# Making a minibinder fit an acidic helix beside a small-residue loop

This site poses two chemical problems side by side. One is a target helix carrying Glu70, Glu74 and Glu77, with Ser71, Met75 and Phe78 among them. The other is a loop, Gly45 to Cys50, made mostly of small residues that offer little side chain to grip. The target is a 2Fe-2S iron-sulfur cluster-binding protein from Alphaproteobacteria, a class of protein that typically carries electrons.

All structures here were computed, and "better" or "worse" reflects a predicted interface, not a measured affinity.

Target sequence: MLHDKFTITFVDPEGLSYPVKAEEGENLMQVAVTNSIPGIIGECGGAMACATCHIVLDEKDISRFPERSESEEEMLEFAATEKQAGSRLACQLLACPTIDGIVVHVAGE

Starting 72-residue binder: SYYYWEREYYEAAERVVELFKGDPELAEEFLEVLKRFIDDWKRQGVMGPPPEYMMPIIIAIVLKRRLERLEQ

Modelled complex:
């Protein structure tokens, strides 16, 4: 009823799916760390100073979030193992009702 | 608090600017990138990582940009 949580499914680098619940306003890096999702570390605490929260969005889902900021773009270029069109830093993505049910893929680092 | 972490960043930045003293354009780019990260952190309500962690990363970003321009 009130304050329904959203479901986000993380797919780890080995292809295993982890459906988890998130509340509006939580960033996806924090959600993943809280739920012990393999491959997401969040070493810098969400400051865009590492790529340890790198995830890849399916092409159809890219527009569901705001575009990468210049800082995020630079960090992905510098530190991501392999940057793709859907590459994002999970700490920059916020849970909201419009992404309920999204599947995101943890980049293999 | 926000005040002391930001001040520490600009104090560390002075040392990096000195490294670039013979290249004012590079020093300017470094400060621009640094300010963008600081502003992003403030907007998000987080503190930046320790300056010693971040300064080399920003330097690398700026140098990578310079190298890309030279390849043209």
């Amino acid at each position: 009823m009130l304050h329904d949580k959203f479901t986000i499914t993380f797919v780890d680098p080995e292809g295993l799916s982890y459906p988890v619940k998130a509340e509006e306003g939580e960033n996806l890096m924090q959600v993943a760390v809280t739920n012990s999702i393999p491959g997401i570390i969040g070493e810098c605490g969400g400051a865009m100073a590492c790529a340890t929260c790198h995830i890849v969005l399916d092409e159809k889902d890219i527009s569901r979030f705001p575009e990468r900021s210049e800082s995020e773009e630079e960090m992905l270029e510098f530190a991501a193992t392999e940057k793709q069109a859907g590459s994002r830093l999970a700490c920059q993505l916020l849970a909201c009702p419009t992404i309920d049910g999204i599947v995101v893929h943890v980049a293999g680092e | 608090s926000y005040y002391y972490w930001e001040r520490e960043y600009y104090e560390a930045a002075e040392r990096v600017v000195e490294l670039f003293k013979g290249d004012p354009e590079l020093a300017e780019e470094f400060l621009e990138v640094l300010k963008r990260f600081i502003d992003d952190w403030k907007r998000q309500g987080v503190m930046g990582p320790p300056p010693e962690y971040m300064m080399p990363i920003i330097i690398a970003i700026v140098l990578k940009r310079r190298l890309e321009r030279l390849e043209q």

The binder used two helices. On helix 2, Arg36 paired with Glu70 and Glu74, Phe37 packed on Met48, Ser71 and Met75, and Gln44 hydrogen-bonded to Gln92. On helix 3, Tyr53 hydrogen-bonded to the backbone of Ala49 and packed on it, while Arg65 paired with Glu70 and Glu74. Mutations came in pairs, each pair made on the working design, meaning the best so far.

## Design 1

When Arg36 to Gln and Tyr53 to Phe were introduced, the complex with the target was predicted to be weaker, so the working design stayed. Arg36 had bridged Glu70 and Glu74 and hydrogen-bonded to Ser71. The model gave no trustworthy placement for the new side chains, but Gln has no charge to offer the glutamates, which probably hurt.

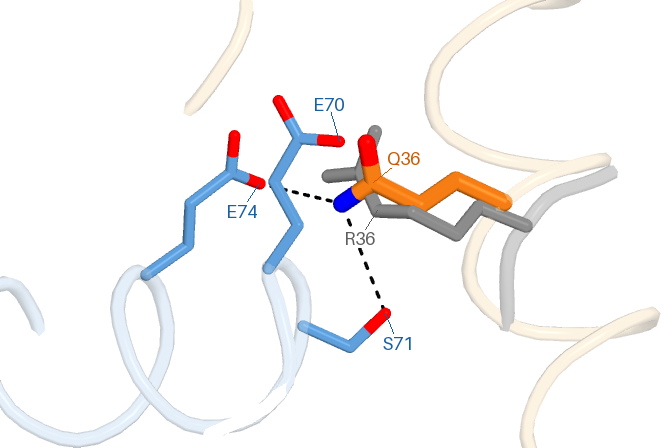
Arg36 to Gln, with target residues Glu70, Ser71 and Glu74; old side chain gray, new one orange, target blue. These views use one predicted model apiece and draw its polar contacts as dashes; only those that persist from model to model count as bonds in the text.

## Design 2

Entry for the Phe37 to Leu, Tyr53 to Asp variant of this binder. Predicted verdict: impaired binder, not carried forward. Phe37 had packed on Met48, Ser71 and Met75, and Tyr53 on Ala49. The new pose was too uncertain to read. A plausible reason is that Asp lacks the aromatic surface Tyr53 had laid against Ala49.

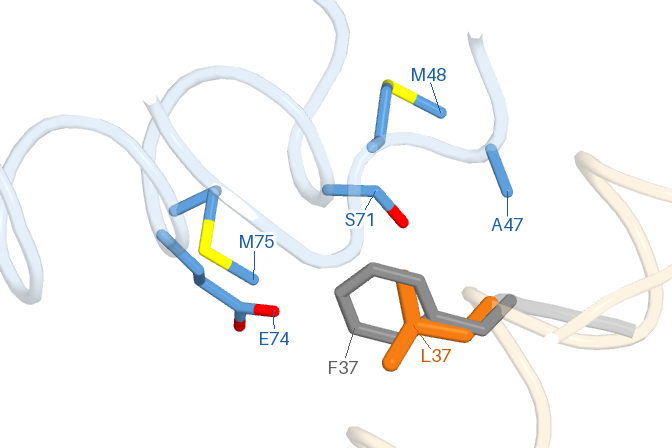
Phe37 to Leu, with target residues Ala47, Met48, Ser71, Glu74 and Met75.

## Design 3

Binding of the binder after Ile57 to Gly and Arg65 to Pro was predicted to be worse than that of the working design, which was kept. Both positions are on helix 3, where Ile57 had packed on Met75 and Arg65 had paired with Glu70 and Glu74. No reliable new contacts could be read. Since Gly and Pro both tend to disfavor helices, the helix itself may have suffered.

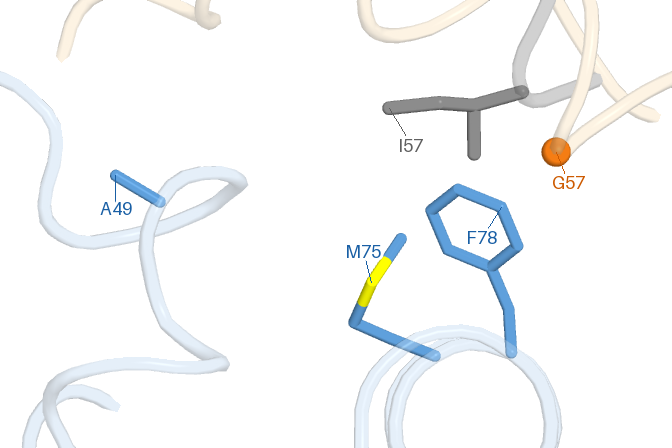
Ile57 to Gly, with target residues Ala49, Met75 and Phe78.

## Design 4

If Phe37 to Arg and Tyr53 to Leu were tested, the variant would be expected to come out ahead of the working design, and it took that place. Arg37 formed a salt bridge with Glu74, hydrogen-bonded to Ser71 and the backbone of Met48, and still packed on Ser71 and Met75. Leu53 held no steady target contact. The likeliest benefit was a positive charge beside Glu74, though the pair was not separated.

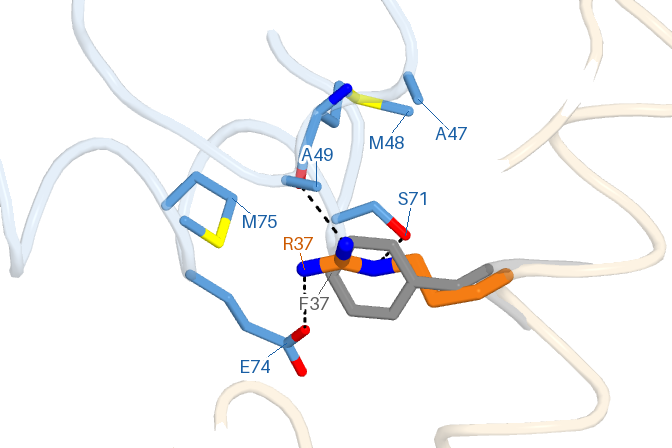
Phe37 to Arg, with target residues Ala47, Met48, Ala49, Ser71, Glu74 and Met75.

## Design 5

Engineered into the working design, the Leu53 to Tyr and Pro56 to Arg mutations were predicted to tighten binding to the target by a large margin, and both were carried forward. Tyr53 again packed on Ala49 and hydrogen-bonded to its backbone, contacts Leu53 could not supply in full because it has no polar group. Arg56, also on helix 3, touched nothing steadily, so its share is unknown. Elsewhere, Val46 now packed on Gly46 and Ala47, and Arg65 regained its salt bridge with Glu70.

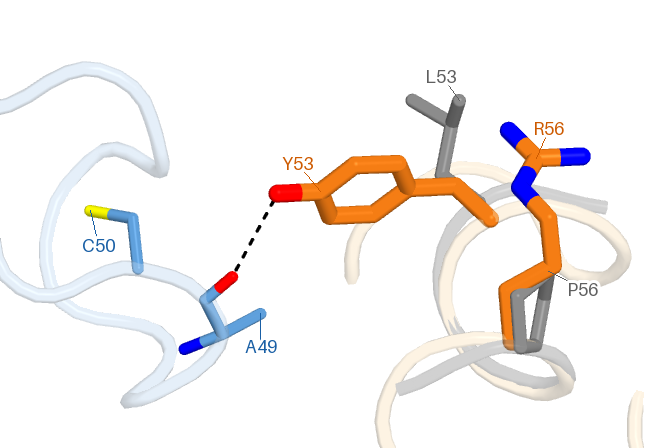
Leu53 to Tyr and Pro56 to Arg, with target residues Ala49 and Cys50.

## Design 6

When Arg36 to Asn and Arg37 to Ile were introduced, the complex was predicted to be much weaker, and the working design stood. These helix 2 neighbors had paired with Glu70 and Glu74 between them. The variant's pose could not be trusted, but removing two positive charges facing an acidic helix is a likely cause.

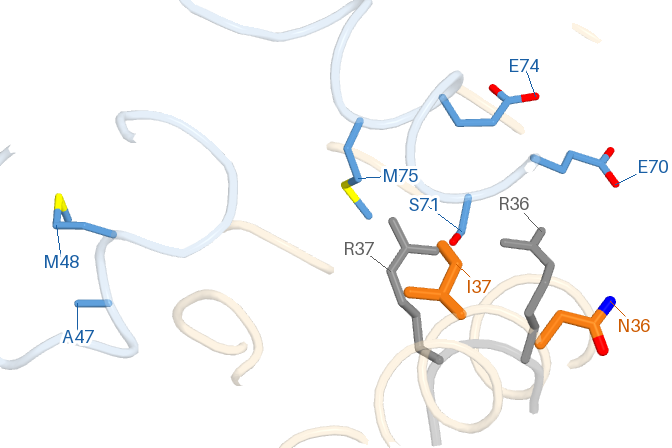
Arg36 to Asn and Arg37 to Ile, with target residues Ala47, Met48, Glu70, Ser71, Glu74 and Met75.

## Design 7

Entry for the Met47 to Leu, Ile59 to Met variant of this binder. Predicted verdict: improved binder, which became the working design. The contacts don't explain why. Residue 47, in the loop between the helices, only grazed Ala47 of the target before and after, and residue 59 on helix 3 had no steady contact either way.

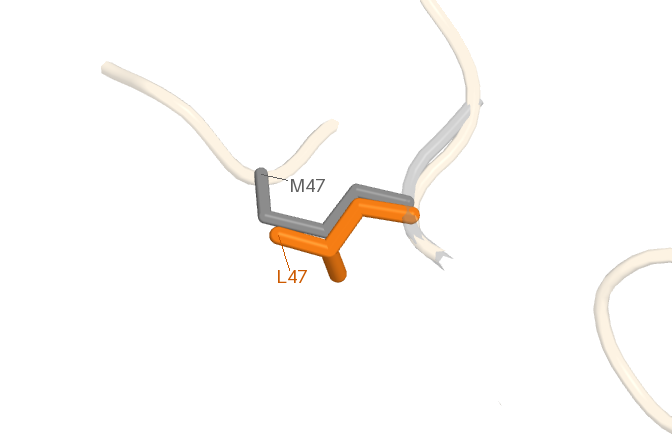
Met47 to Leu, with no target residue close enough to be drawn.

## Design 8

Binding of the binder after Met54 to Tyr and Ala60 to Leu was predicted to be far worse than that of the working design, which was retained. Both helix 3 positions kept their partners: Tyr54 packed on Ala49, and Leu60 on Phe78. However, the binder's Tyr53 no longer packed on Ala49. Both replacements are larger, so crowding is a reasonable suspicion.

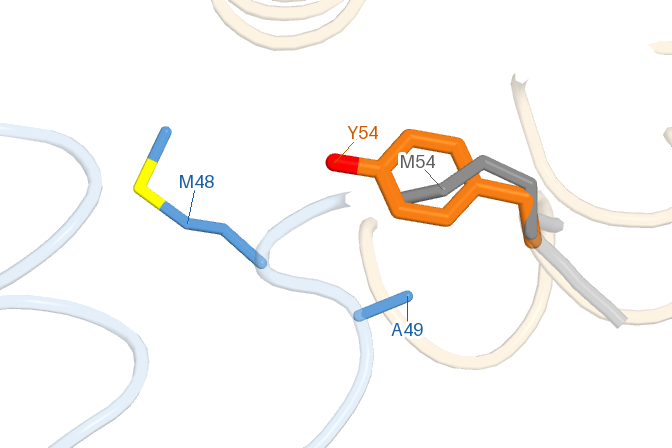
Met54 to Tyr, with target residues Met48 and Ala49.

## Design 9

If Arg37 to Tyr and Gln44 to Tyr were tested, the variant would be expected to fall far behind the working design, so neither was kept. Tyr37 still hydrogen-bonded to the backbone of Met48 and packed on Met48 and Ser71, but the salt bridge with Glu74 was gone. Tyr44 lost Gln44's hydrogen bond to Gln92. Tyr's lack of positive charge at position 37 probably contributed.

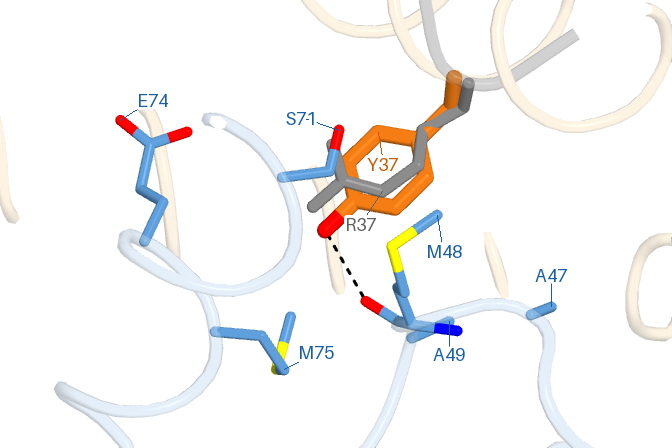
Arg37 to Tyr, with target residues Ala47, Met48, Ala49, Ser71, Glu74 and Met75.

## Design 10

Engineered into the working design, the Leu47 to Met and Arg65 to Glu mutations were predicted to loosen binding to the target, and they were dropped. Met47 grazed Ala47 just as Leu47 had. On helix 3, Arg65 had paired with Glu70 and Glu74, whereas Glu65 sat near Glu74 with the same negative charge. That repulsion is the likelier problem.

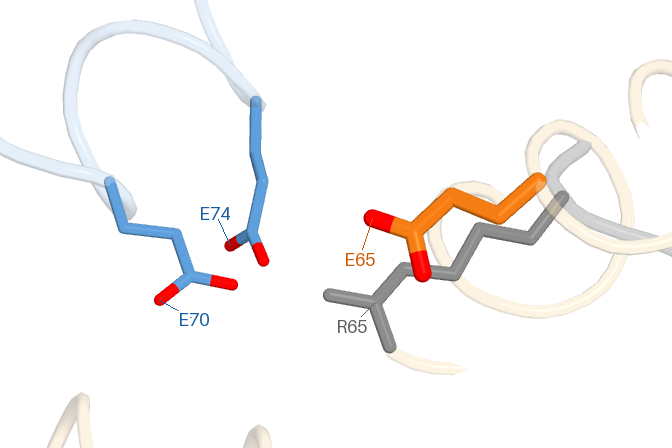
Arg65 to Glu, with target residues Glu70 and Glu74.

## Design 11

When Gln44 to Asn and Lys64 to Ile were introduced, the complex was predicted to be much weaker, leaving the working design in place. Asn44 only brushed Gln92, losing the hydrogen bond. On helix 3, Ile64 still packed on Phe78 but no longer on Glu77. Asn's shorter side chain may simply have fallen short of Gln92.

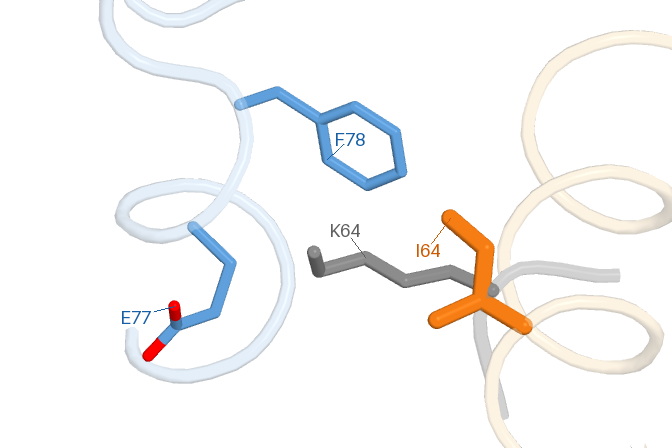
Lys64 to Ile, with target residues Glu77 and Phe78.

## Design 12

Entry for the Arg36 to Gly, Gln44 to Arg variant of this binder. Predicted verdict: badly impaired binder, not carried forward. Gly36 touched nothing steadily, and Arg44 exchanged the Gln92 hydrogen bond for one to the backbone of Gly46. The binder's Arg37 also lost its salt bridge with Glu74. With no side chain to speak of, Gly36 could not replace Arg36's charge, a probable part of the loss.

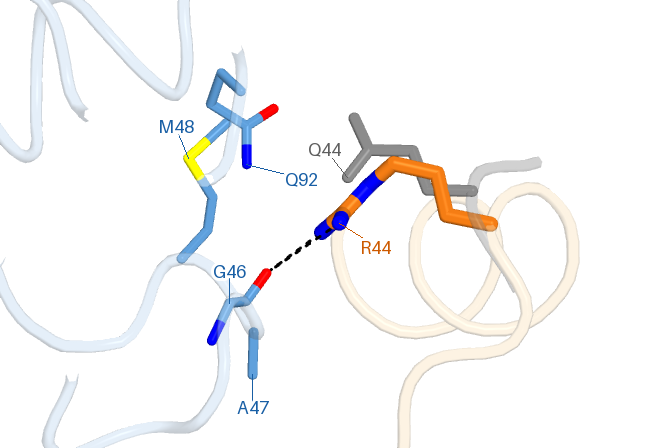
Gln44 to Arg, with target residues Gly46, Ala47, Met48 and Gln92.

## Design 13

Binding of the binder after Val33 to Tyr and Ile61 to Asp was predicted to be far worse than that of the working design, which remained. Val33, on helix 2, had only skimmed Glu74; Ile61, on helix 3, had packed on Glu74 and Phe78. The new pose was unreliable, but a negative Asp is a poor prospect near a glutamate and an aromatic ring.

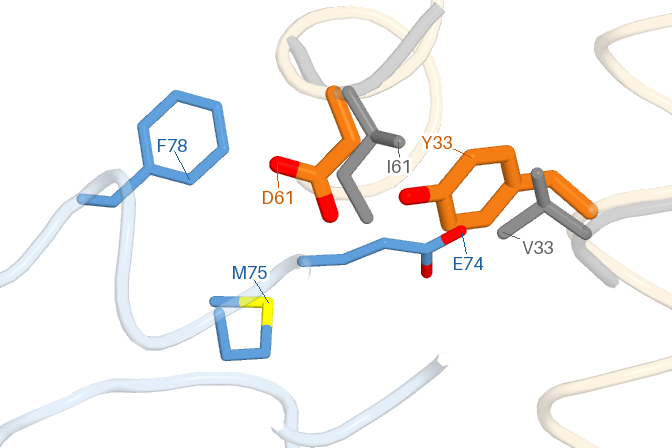
Val33 to Tyr and Ile61 to Asp, laid onto the earlier design's pose, with target residues Glu74, Met75 and Phe78.

## Design 14

If Arg36 to Val and Tyr53 to Trp were tested, the variant would be expected to come out behind the working design, which was unchanged. Val36 merely skimmed Ser71, with both salt bridges lost. Trp53 kept the hydrogen bond to the backbone of Ala49 but packed on Glu43 and Cys44 instead of Ala49. Val's missing charge is the simplest explanation, though Trp53 may have contributed.

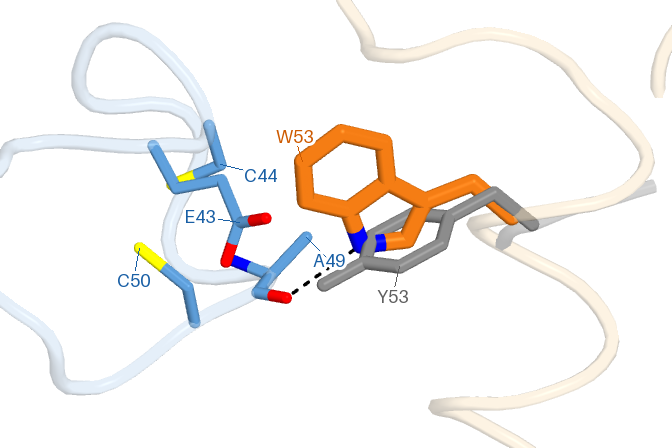
Tyr53 to Trp, with target residues Glu43, Cys44, Ala49 and Cys50.

## Design 15

Engineered into the working design, the Tyr53 to Phe and Met54 to Gln mutations were predicted to loosen binding to the target severely, and they were rejected. Phe53 still packed on Ala49 but, lacking a hydroxyl, lost the backbone hydrogen bond. Gln54 only grazed Ala49, where Met54 had packed. Arg37 also let go of Ser71.

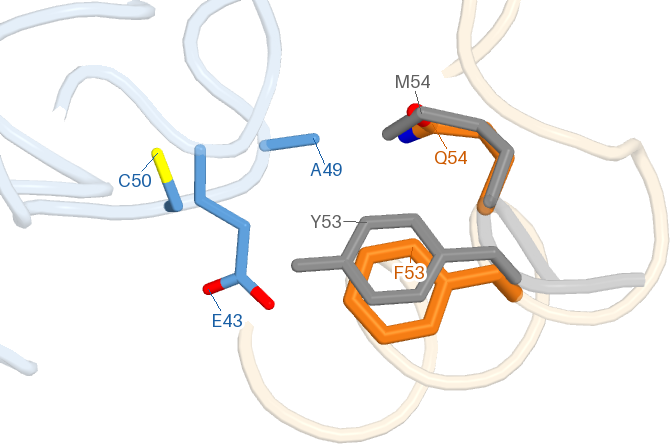
Tyr53 to Phe and Met54 to Gln, with target residues Glu43, Ala49 and Cys50.

## Design 16

When Arg37 to Gln and Pro49 to Gln were introduced, the complex was predicted to be much weaker, and the working design was kept. Gln37 held the hydrogen bond to the backbone of Met48 but lost Ser71 and the salt bridge with Glu74. In the loop, Gln49 gained packing on Cys44 and a hydrogen bond to its backbone. Those gains apparently did not make up for the lost charge pairing.

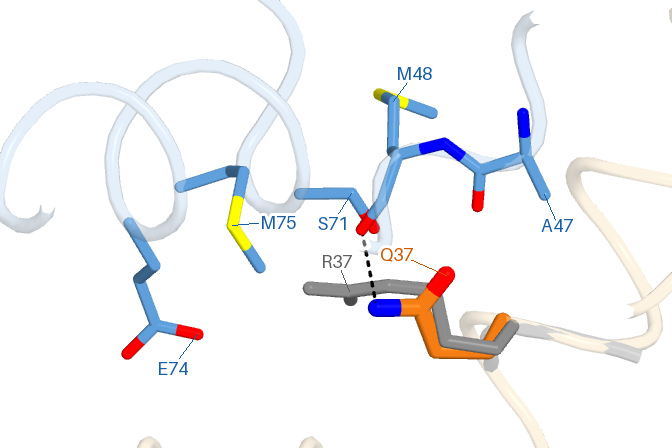
Arg37 to Gln, with target residues Ala47, Met48, Ser71, Glu74 and Met75.

## Design 17

Entry for the Tyr53 to Phe, Arg65 to Asp variant of this binder. Predicted verdict: impaired binder, so the working design stayed. Phe53 barely met Ala49 and lost the backbone hydrogen bond, while Asp65 had no steady contact in place of Arg65's two salt bridges. Reversing the charge at 65 probably hurt, but the pair leaves the blame shared.

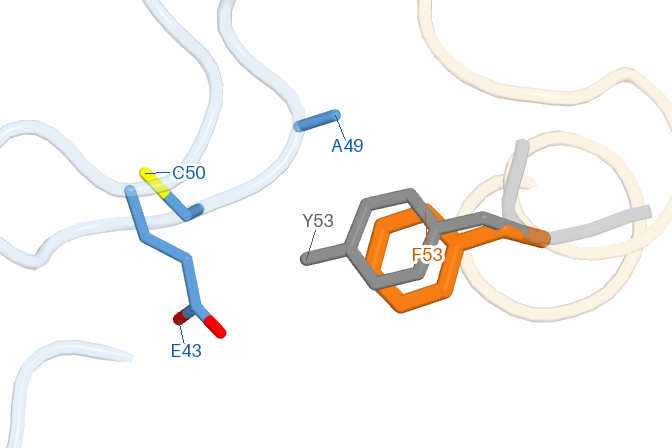
Tyr53 to Phe, with target residues Glu43, Ala49 and Cys50.

## The best design

The overall best was design 7, predicted to be far better than the start. It carried Arg37, Leu47, Arg56 and Met59, with Tyr53 as in the original.

Final binder: SYYYWEREYYEAAERVVELFKGDPELAEEFLEVLKRRIDDWKRQGVLGPPPEYMMRIIMAIVLKRRLERLEQ

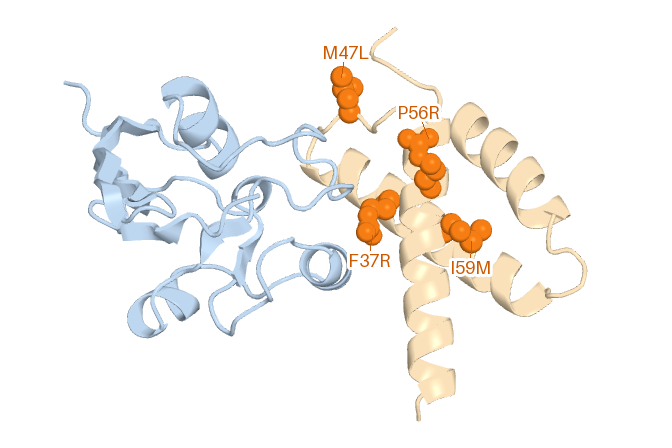
The whole final complex, target pale blue and binder pale orange, with side chains that differ from the start as orange spheres.

## What this target wants from a binder

The predictions favor positive charge facing the acidic helix. Arg36, Arg37 and Arg65 together covered Glu70 and Glu74, and every replacement tried for these arginines sat in a weaker design. Neutral side chains there gave up charge pairing, and acidic ones at 65 fared no better.

Against the small-residue loop, they favor Tyr at 53, which combined packing on Ala49 with a hydrogen bond to its backbone. Phe, Asp and Trp all appeared in weaker designs. Leu appeared in one improved design, but alongside Arg37, and returning to Tyr accompanied a further large gain. Met54 supported the same patch.

Gln suited position 44, beside Gln92; Asn, Arg and Tyr did not hold that hydrogen bond. Along the rest of helix 3, Ile57, Ala60 and Ile61 suited the greasy patch of Met75 and Phe78, with Lys64 reaching Glu77 and Phe78. Acidic, oversized or helix-disrupting replacements there are best avoided.

Because every mutation had a partner, these are leanings, not isolated effects. The gains that came with Arg56, Leu47 and Met59 have no clear contact behind them.